Side-chain substitutions in a minibinder against a DUF2116 Zn-ribbon protein

The target was a DUF2116 family Zn-ribbon domain-containing protein from Bacteroidota: MPAAAEKVCLECGEAIVGRTDKRFCSDACRNLYHYHTNSAPINYVRNVVNALKRNRRILSELNTGPDGKTKVHRERLLEKGYSFMYHTNTHRTKAGNHYVFCFEQGYLELGENWFMLVRRDEYLGRAGDVKKD

The starting design was a 93-residue minibinder: GDEENPNFDLEENVRRFDPILQEIMRNGRARVRAARAQGASEEEMRRAEAEVMEDMILMVYVELDEFIDRNNIEGSPSQFDRLMQRAMERVRQ

Structure prediction before any mutation:
Amino acid sequence: MPAAAEKVCLECGEAIVGRTDKRFCSDACRNLYHYHTNSAPINYVRNVVNALKRNRRILSELNTGPDGKTKVHRERLLEKGYSFMYHTNTHRTKAGNHYVFCFEQGYLELGENWFMLVRRDEYLGRAGDVKKD
Amino acid sequence: GDEENPNFDLEENVRRFDPILQEIMRNGRARVRAARAQGASEEEMRRAEAEVMEDMILMVYVELDEFIDRNNIEGSPSQFDRLMQRAMERVRQ
Repeated sequence: MPAAAEKVCLECGEAIVGRTDKRFCSDACRNLYHYHTNSAPINYVRNVVNALKRNRRILSELNTGPDGKTKVHRERLLEKGYSFMYHTNTHRTKAGNHYVFCFEQGYLELGENWFMLVRRDEYLGRAGDVKKD
Repeated sequence: GDEENPNFDLEENVRRFDPILQEIMRNGRARVRAARAQGASEEEMRRAEAEVMEDMILMVYVELDEFIDRNNIEGSPSQFDRLMQRAMERVRQ
């Protein structure tokens, strides 16, 4: 049985006068709360997945080199909306270079805001089983 | 550590990398030819050649790094540096 003292609306934080079940000061607050609550974890997951897919597309579009390697400046990535916050995996080579991937599309930082874009098609064939070296 | 791997064969690795090196150089030569064909001035040609050289050196570094990793070539940092130096000398000549 919930206590009645100092009960506040779960959405807006204003005091509510009531007992037991009342969690909102109005129907508007209740509807907004359910929208935020039901949407928050799904929206986060969807936003991360979309950022990863967008990142992959940007890398693929910019990586026009015939050998699957293209040098680009950071500004080109930012202009297209690349997000450095998200990636699917990283790989460190035997020589110590550190690559970052969104799926099969990735990059190596070269310094001075330059990047070498790379592609590892073998990642397409091994979904969920990425080896780290 | 920088302890050398006795099984590292510099000349063998140079030979195995050579096809990749030749492609890098072919692409570089093509870029210089394209600039000349478009009527670049003498100063524009010098700038283009310098830029192509920088790009080839970078590509050698990246391609050799991938070559070492994909072929599981074991070696010390100094052995990898010697292989890198040999490939870059070839590009500069």

The site lay on the target's strands and adjoining loops. It offered charged side chains (D67, K69, K71, K94), a polar cluster (H91, T93, N97, Y99) and a nonpolar patch (L108, L110, M116). The binder faced it mainly with helix 2. Every structure and effect described here came from a prediction model, and binding was never measured.

1. N72E, in the binder's loop after helix 2, was predicted to bind worse than the starting design, which remained the current lead. N72 had only grazed target K94. Glutamate might seem a natural partner for lysine, but the variant could not be placed reliably, leaving the loss unexplained.

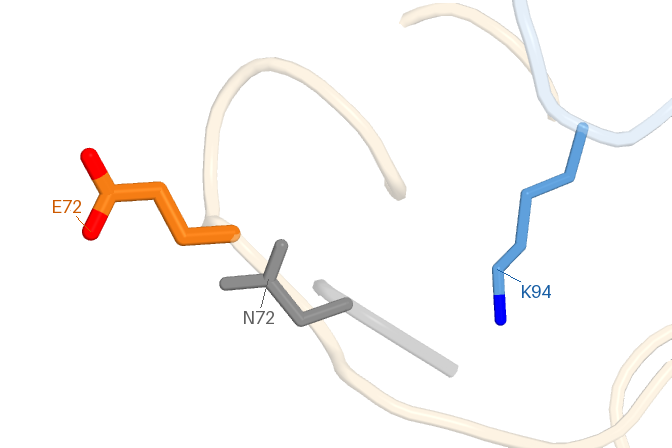
N72E beside target K94, with the old side chain in gray, the new one in orange and the target in blue. These views use one predicted model apiece and draw its polar contacts as dashes; the description keeps to bonds found in a majority of the models.

2. M59Q, in helix 2, was computed to be unfavorable. Methionine had rested against target K69, whereas the glutamine design had no dependable binding mode. Lysine carries a hydrocarbon stem beneath its charge, which may have suited a nonpolar neighbor better than an amide.

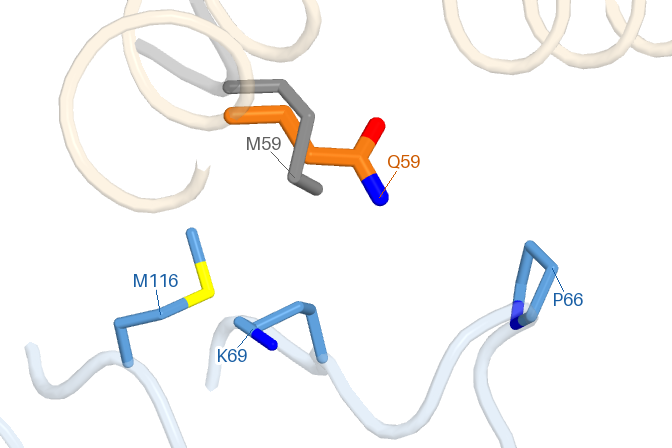
M59Q with target P66, K69 and M116.

3. The loop substitution I73A lowered predicted affinity. Isoleucine had made only marginal contact with target K94, yet with alanine the complex became uncertain. The larger side chain may have supported the loop, though the contacts did not establish this.

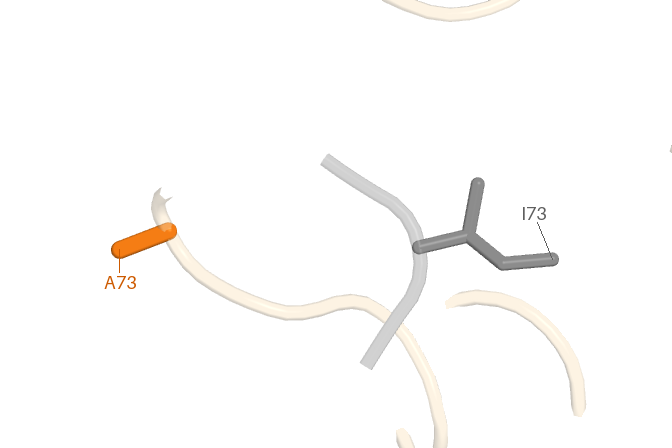
I73A overlaid on the earlier design's pose.

4. V62R, in helix 2, was predicted to diminish binding. Valine had nestled against target K69 and M116, and no convincing arrangement emerged with arginine. A long, positive side chain probably fitted poorly between a lysine and a methionine.

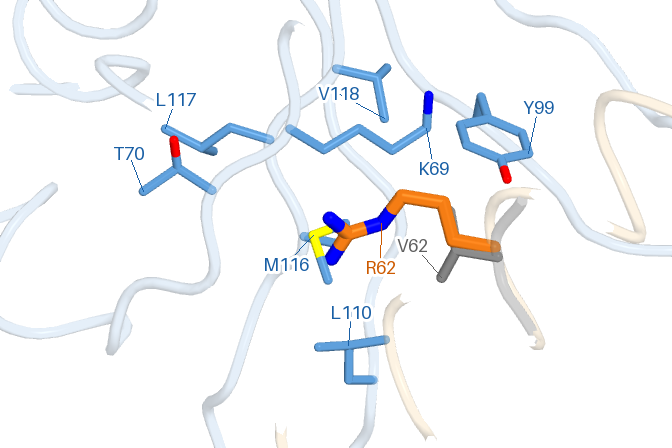
V62R overlaid on the earlier pose, among target residues including K69, Y99 and M116.

5. V62Y was predicted to bind worse. The model could not settle on a complex once tyrosine replaced the valine against target K69 and M116. Tyrosine and arginine differ chemically but are both large, which suggested limited room here.

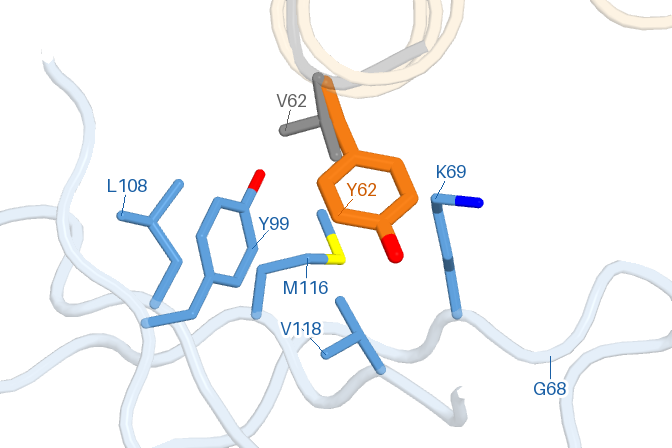
V62Y overlaid on the earlier pose, near target K69, Y99, M116 and V118.

6. E63F, in helix 2, was computed to be unfavorable. Glutamate had formed a salt bridge with target K69 while lying near the like-charged target D67. Phenylalanine, which gave no reliable placement, removed both attraction and repulsion, and the attraction apparently mattered more.

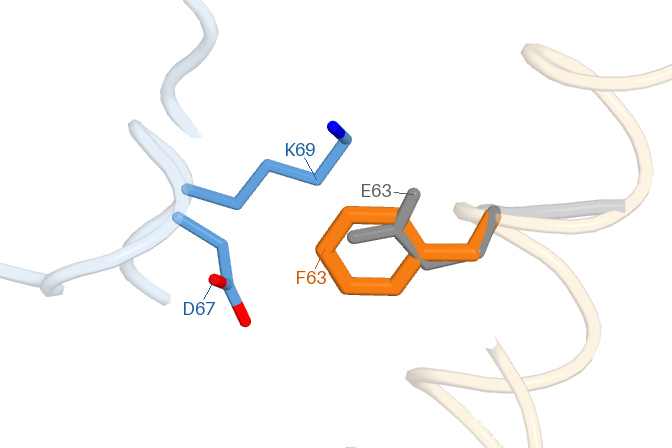
E63F overlaid on the earlier pose, with target D67 and K69.

7. With E63W, predicted affinity was lower than the current lead's. Tryptophan can lie along a lysine's stem, but it could not replace the charge pairing with target K69, and its own contacts remained unresolved.

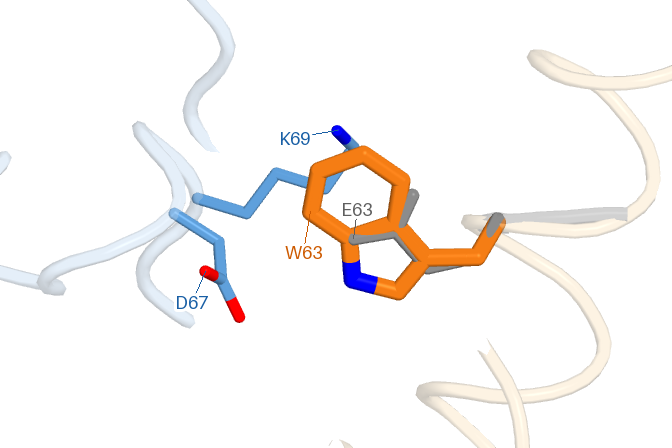
E63W overlaid on the earlier pose, beside target D67 and K69.

8. D65Y, in helix 2, was predicted to diminish binding. Aspartate had hydrogen-bonded to target T93, N97 and Y99, while tyrosine yielded no trustworthy complex. A bulky ring probably could not reproduce a network gathered around a compact carboxylate.

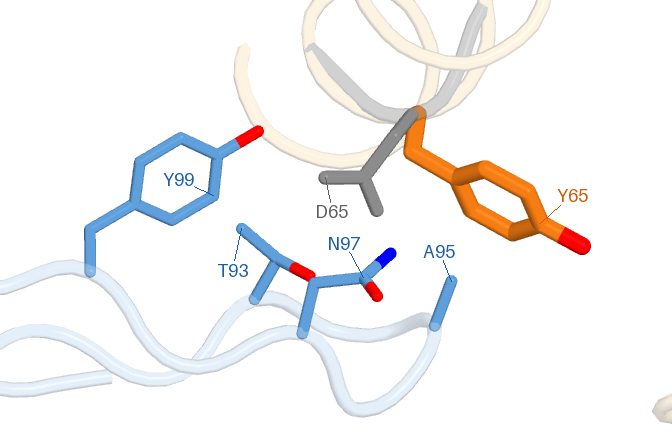
D65Y overlaid on the earlier pose, with target T93, A95, N97 and Y99.

9. D69L, one helical turn along, was predicted to bind worse. Aspartate had touched target T93 and hydrogen-bonded to target H91 and the backbone of K94. Leucine's side chain cannot make such bonds, which may explain why the binder's position became uncertain.

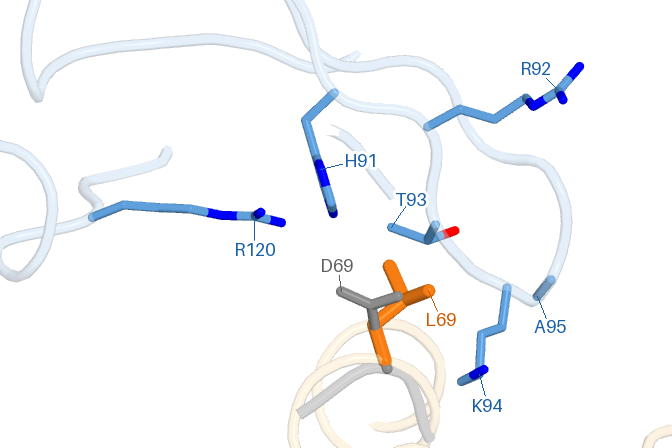
D69L overlaid on the earlier pose, near target H91, T93 and K94.

10. E66G, also in helix 2, was computed to be unfavorable. It removed a salt bridge to target K69 and left no well-defined complex. Glycine also tends to loosen helices, so both charge and shape may have suffered.

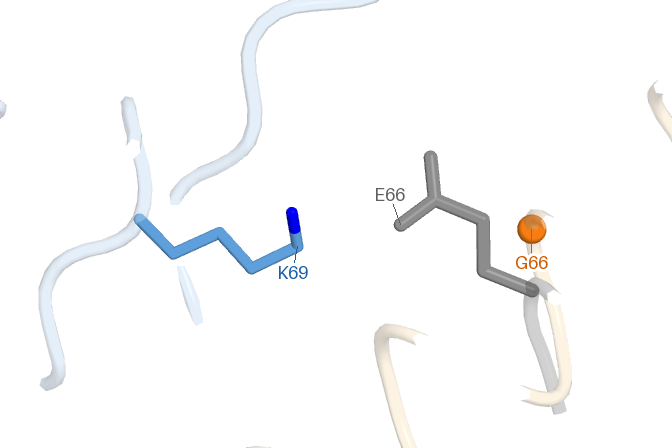
E66G with target K69.

11. E63I gave lower predicted affinity, and the starting design stayed the current lead. Like the aromatic replacements, isoleucine gave up the salt bridge to target K69 and could not be docked convincingly. Its smaller size pointed to lost charge as the shared problem.

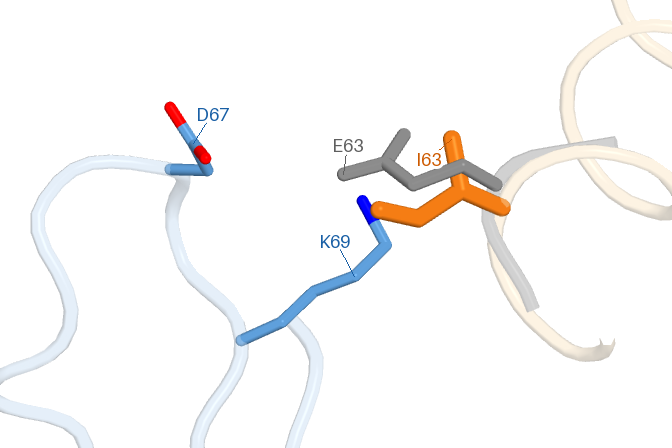
E63I overlaid on the earlier pose, near target D67 and K69.

12. E23R, in helix 1, was predicted to boost binding, and this design became the current lead. Glutamate had sat near the negative target D67, whereas arginine lay against it and formed a salt bridge. Binder N27 also gained a hydrogen bond to D67. Turning repulsion into attraction was the likely benefit.

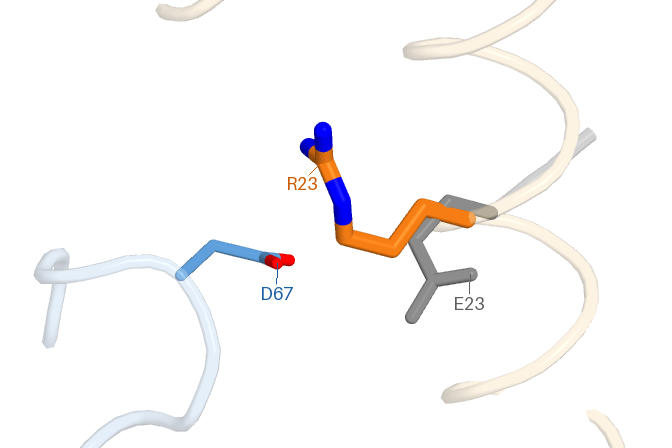
E23R with target D67.

13. M59L raised predicted affinity and was carried forward with R23. In the current lead, methionine had contacted target K69 and M116, and leucine kept both partners, so the contacts alone did not explain the gain. Taken with M59Q, the result suggested a nonpolar position that suited the less flexible leucine.

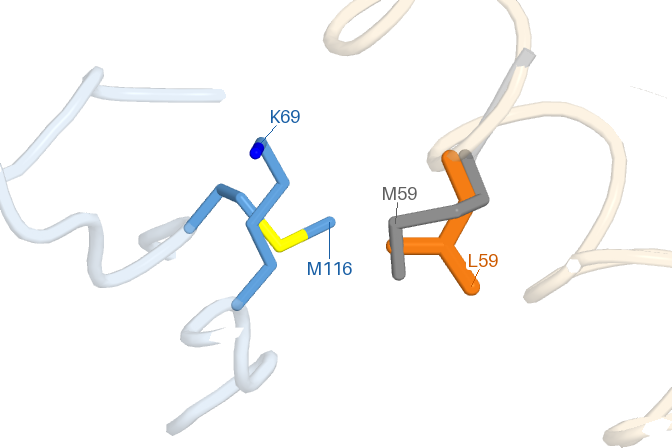
M59L with target K69 and M116.

14. E66Q was predicted to bind far worse and was not kept. The salt bridge to target K69 became a hydrogen bond. Glutamine also touched target Y123, to which binder D69 gained a hydrogen bond, but these additions did not compensate. Because glutamine nearly matches glutamate in shape, the missing charge was the probable cause.

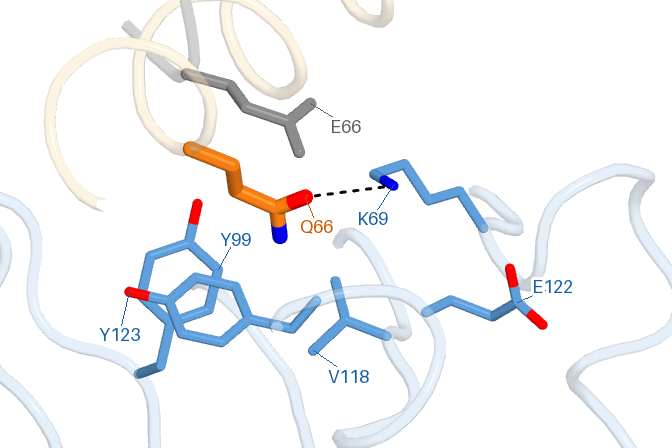
E66Q with target K69, Y99, V118, E122 and Y123.

15. I73Y was computed to be unfavorable and was set aside. Tyrosine, like isoleucine, only brushed target K94. The backbone of binder I68 gained a hydrogen bond to that lysine, but binder N72 lost its packing against it and binder E74 its salt bridge. As with alanine, the effect may have passed through the loop's shape.

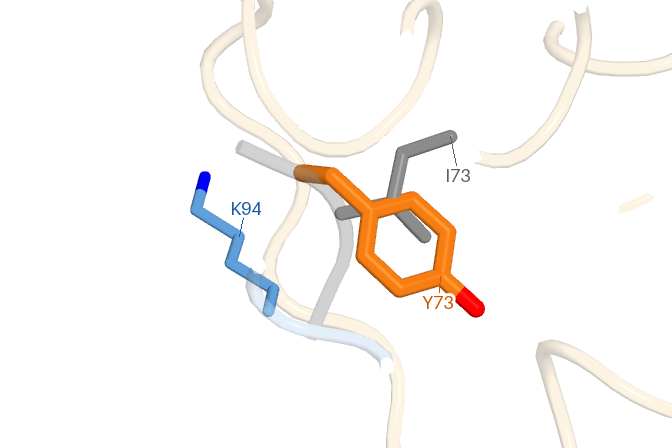
I73Y beside target K94.

16. F80Y, in helix 3, was predicted to bind better and joined the current lead. Phenylalanine had scarcely reached target K94, while tyrosine settled against both K94 and A95. The hydroxyl's extra reach may have improved the fit against this target loop.

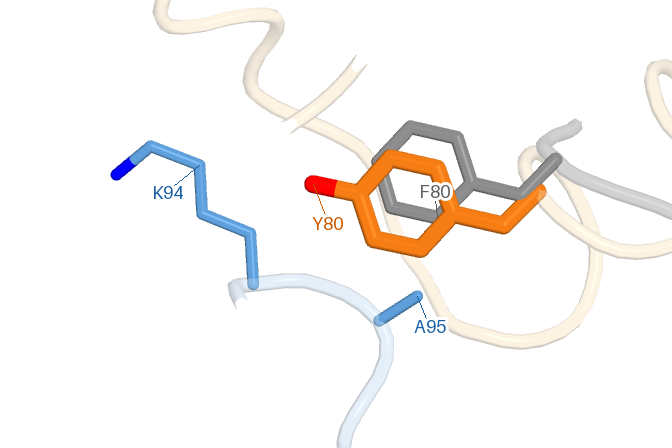
F80Y with target K94 and A95.

17. E66Y was predicted to diminish binding sharply and was dropped. Tyrosine leaned on target R120 instead of pairing with target K69. Binder I68 gained contact with target K94, but binder D65 lost its packing against target Y99, and binder R70 its salt bridge to target E122. New packing again seemed a poor exchange for the negative charge.

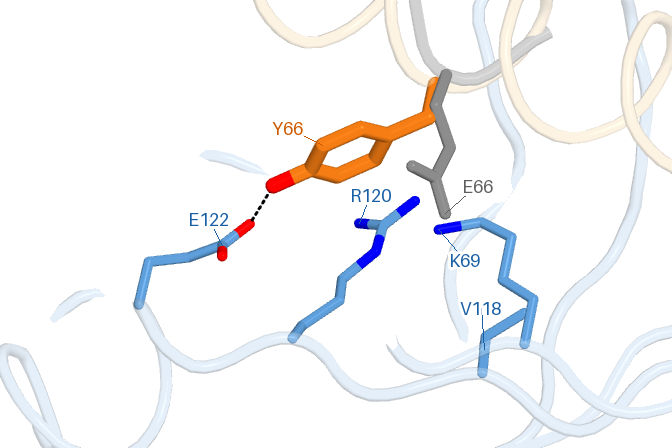
E66Y with target K69, V118, R120 and E122.

18. L58A, in helix 2, was computed to be favorable and was retained. Leucine had pressed against target L110, whereas alanine only skimmed target K71, L110 and M116. Binder Y80 also lost its packing against target K94. The contacts did not explain the gain, although a smaller side chain may have let the helix sit more comfortably.

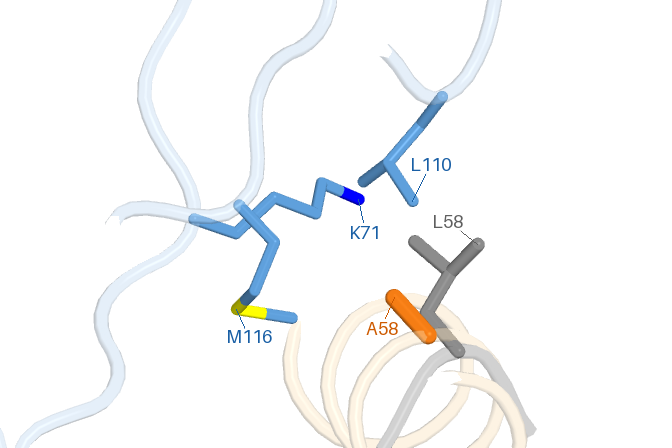
L58A with target K71, L110 and M116.

The best design overall combined E23R, L58A, M59L and F80Y. It had a confidently modelled interface and was predicted to bind far better than the start.

Its sequence was: GDEENPNFDLEENVRRFDPILQRIMRNGRARVRAARAQGASEEEMRRAEAEVMEDMIALVYVELDEFIDRNNIEGSPSQYDRLMQRAMERVRQ

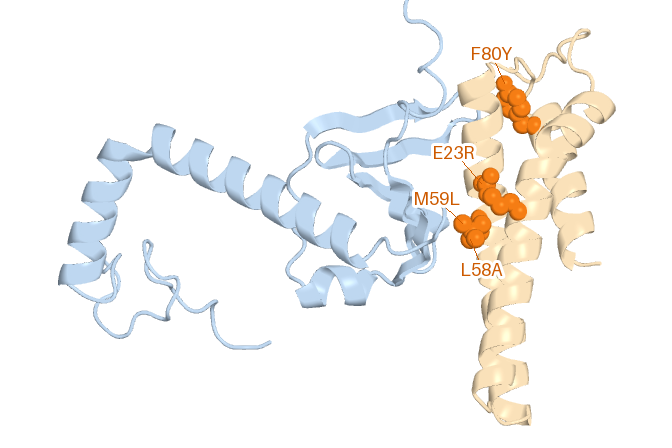
The whole final complex, with the target in pale blue, the binder in pale orange and side chains that differ from the start as orange spheres.

For this target, the predictions favored a binder whose helix 2 carried well-placed acidic side chains. Binder E63 and E66 paired with target K69, while binder D65 and D69 hydrogen-bonded into the polar cluster. Binder D55 paired with target K71 and binder Y61 bonded to target N97, though neither was varied. Among the binder's nonpolar positions, the preference was for modest size: alanine at 58, leucine at 59 and valine at 62.

Around that helix, the predictions favored arginine at binder position 23, opposite target D67, and tyrosine at 80, against target A95. They also favored leaving the binder's N72, I73 and E74 loop intact beside target K94. They disfavored a polar amide at 59, bulk at 62, and every tested replacement of the acids at 63, 65, 66 and 69, with the largest losses at 66.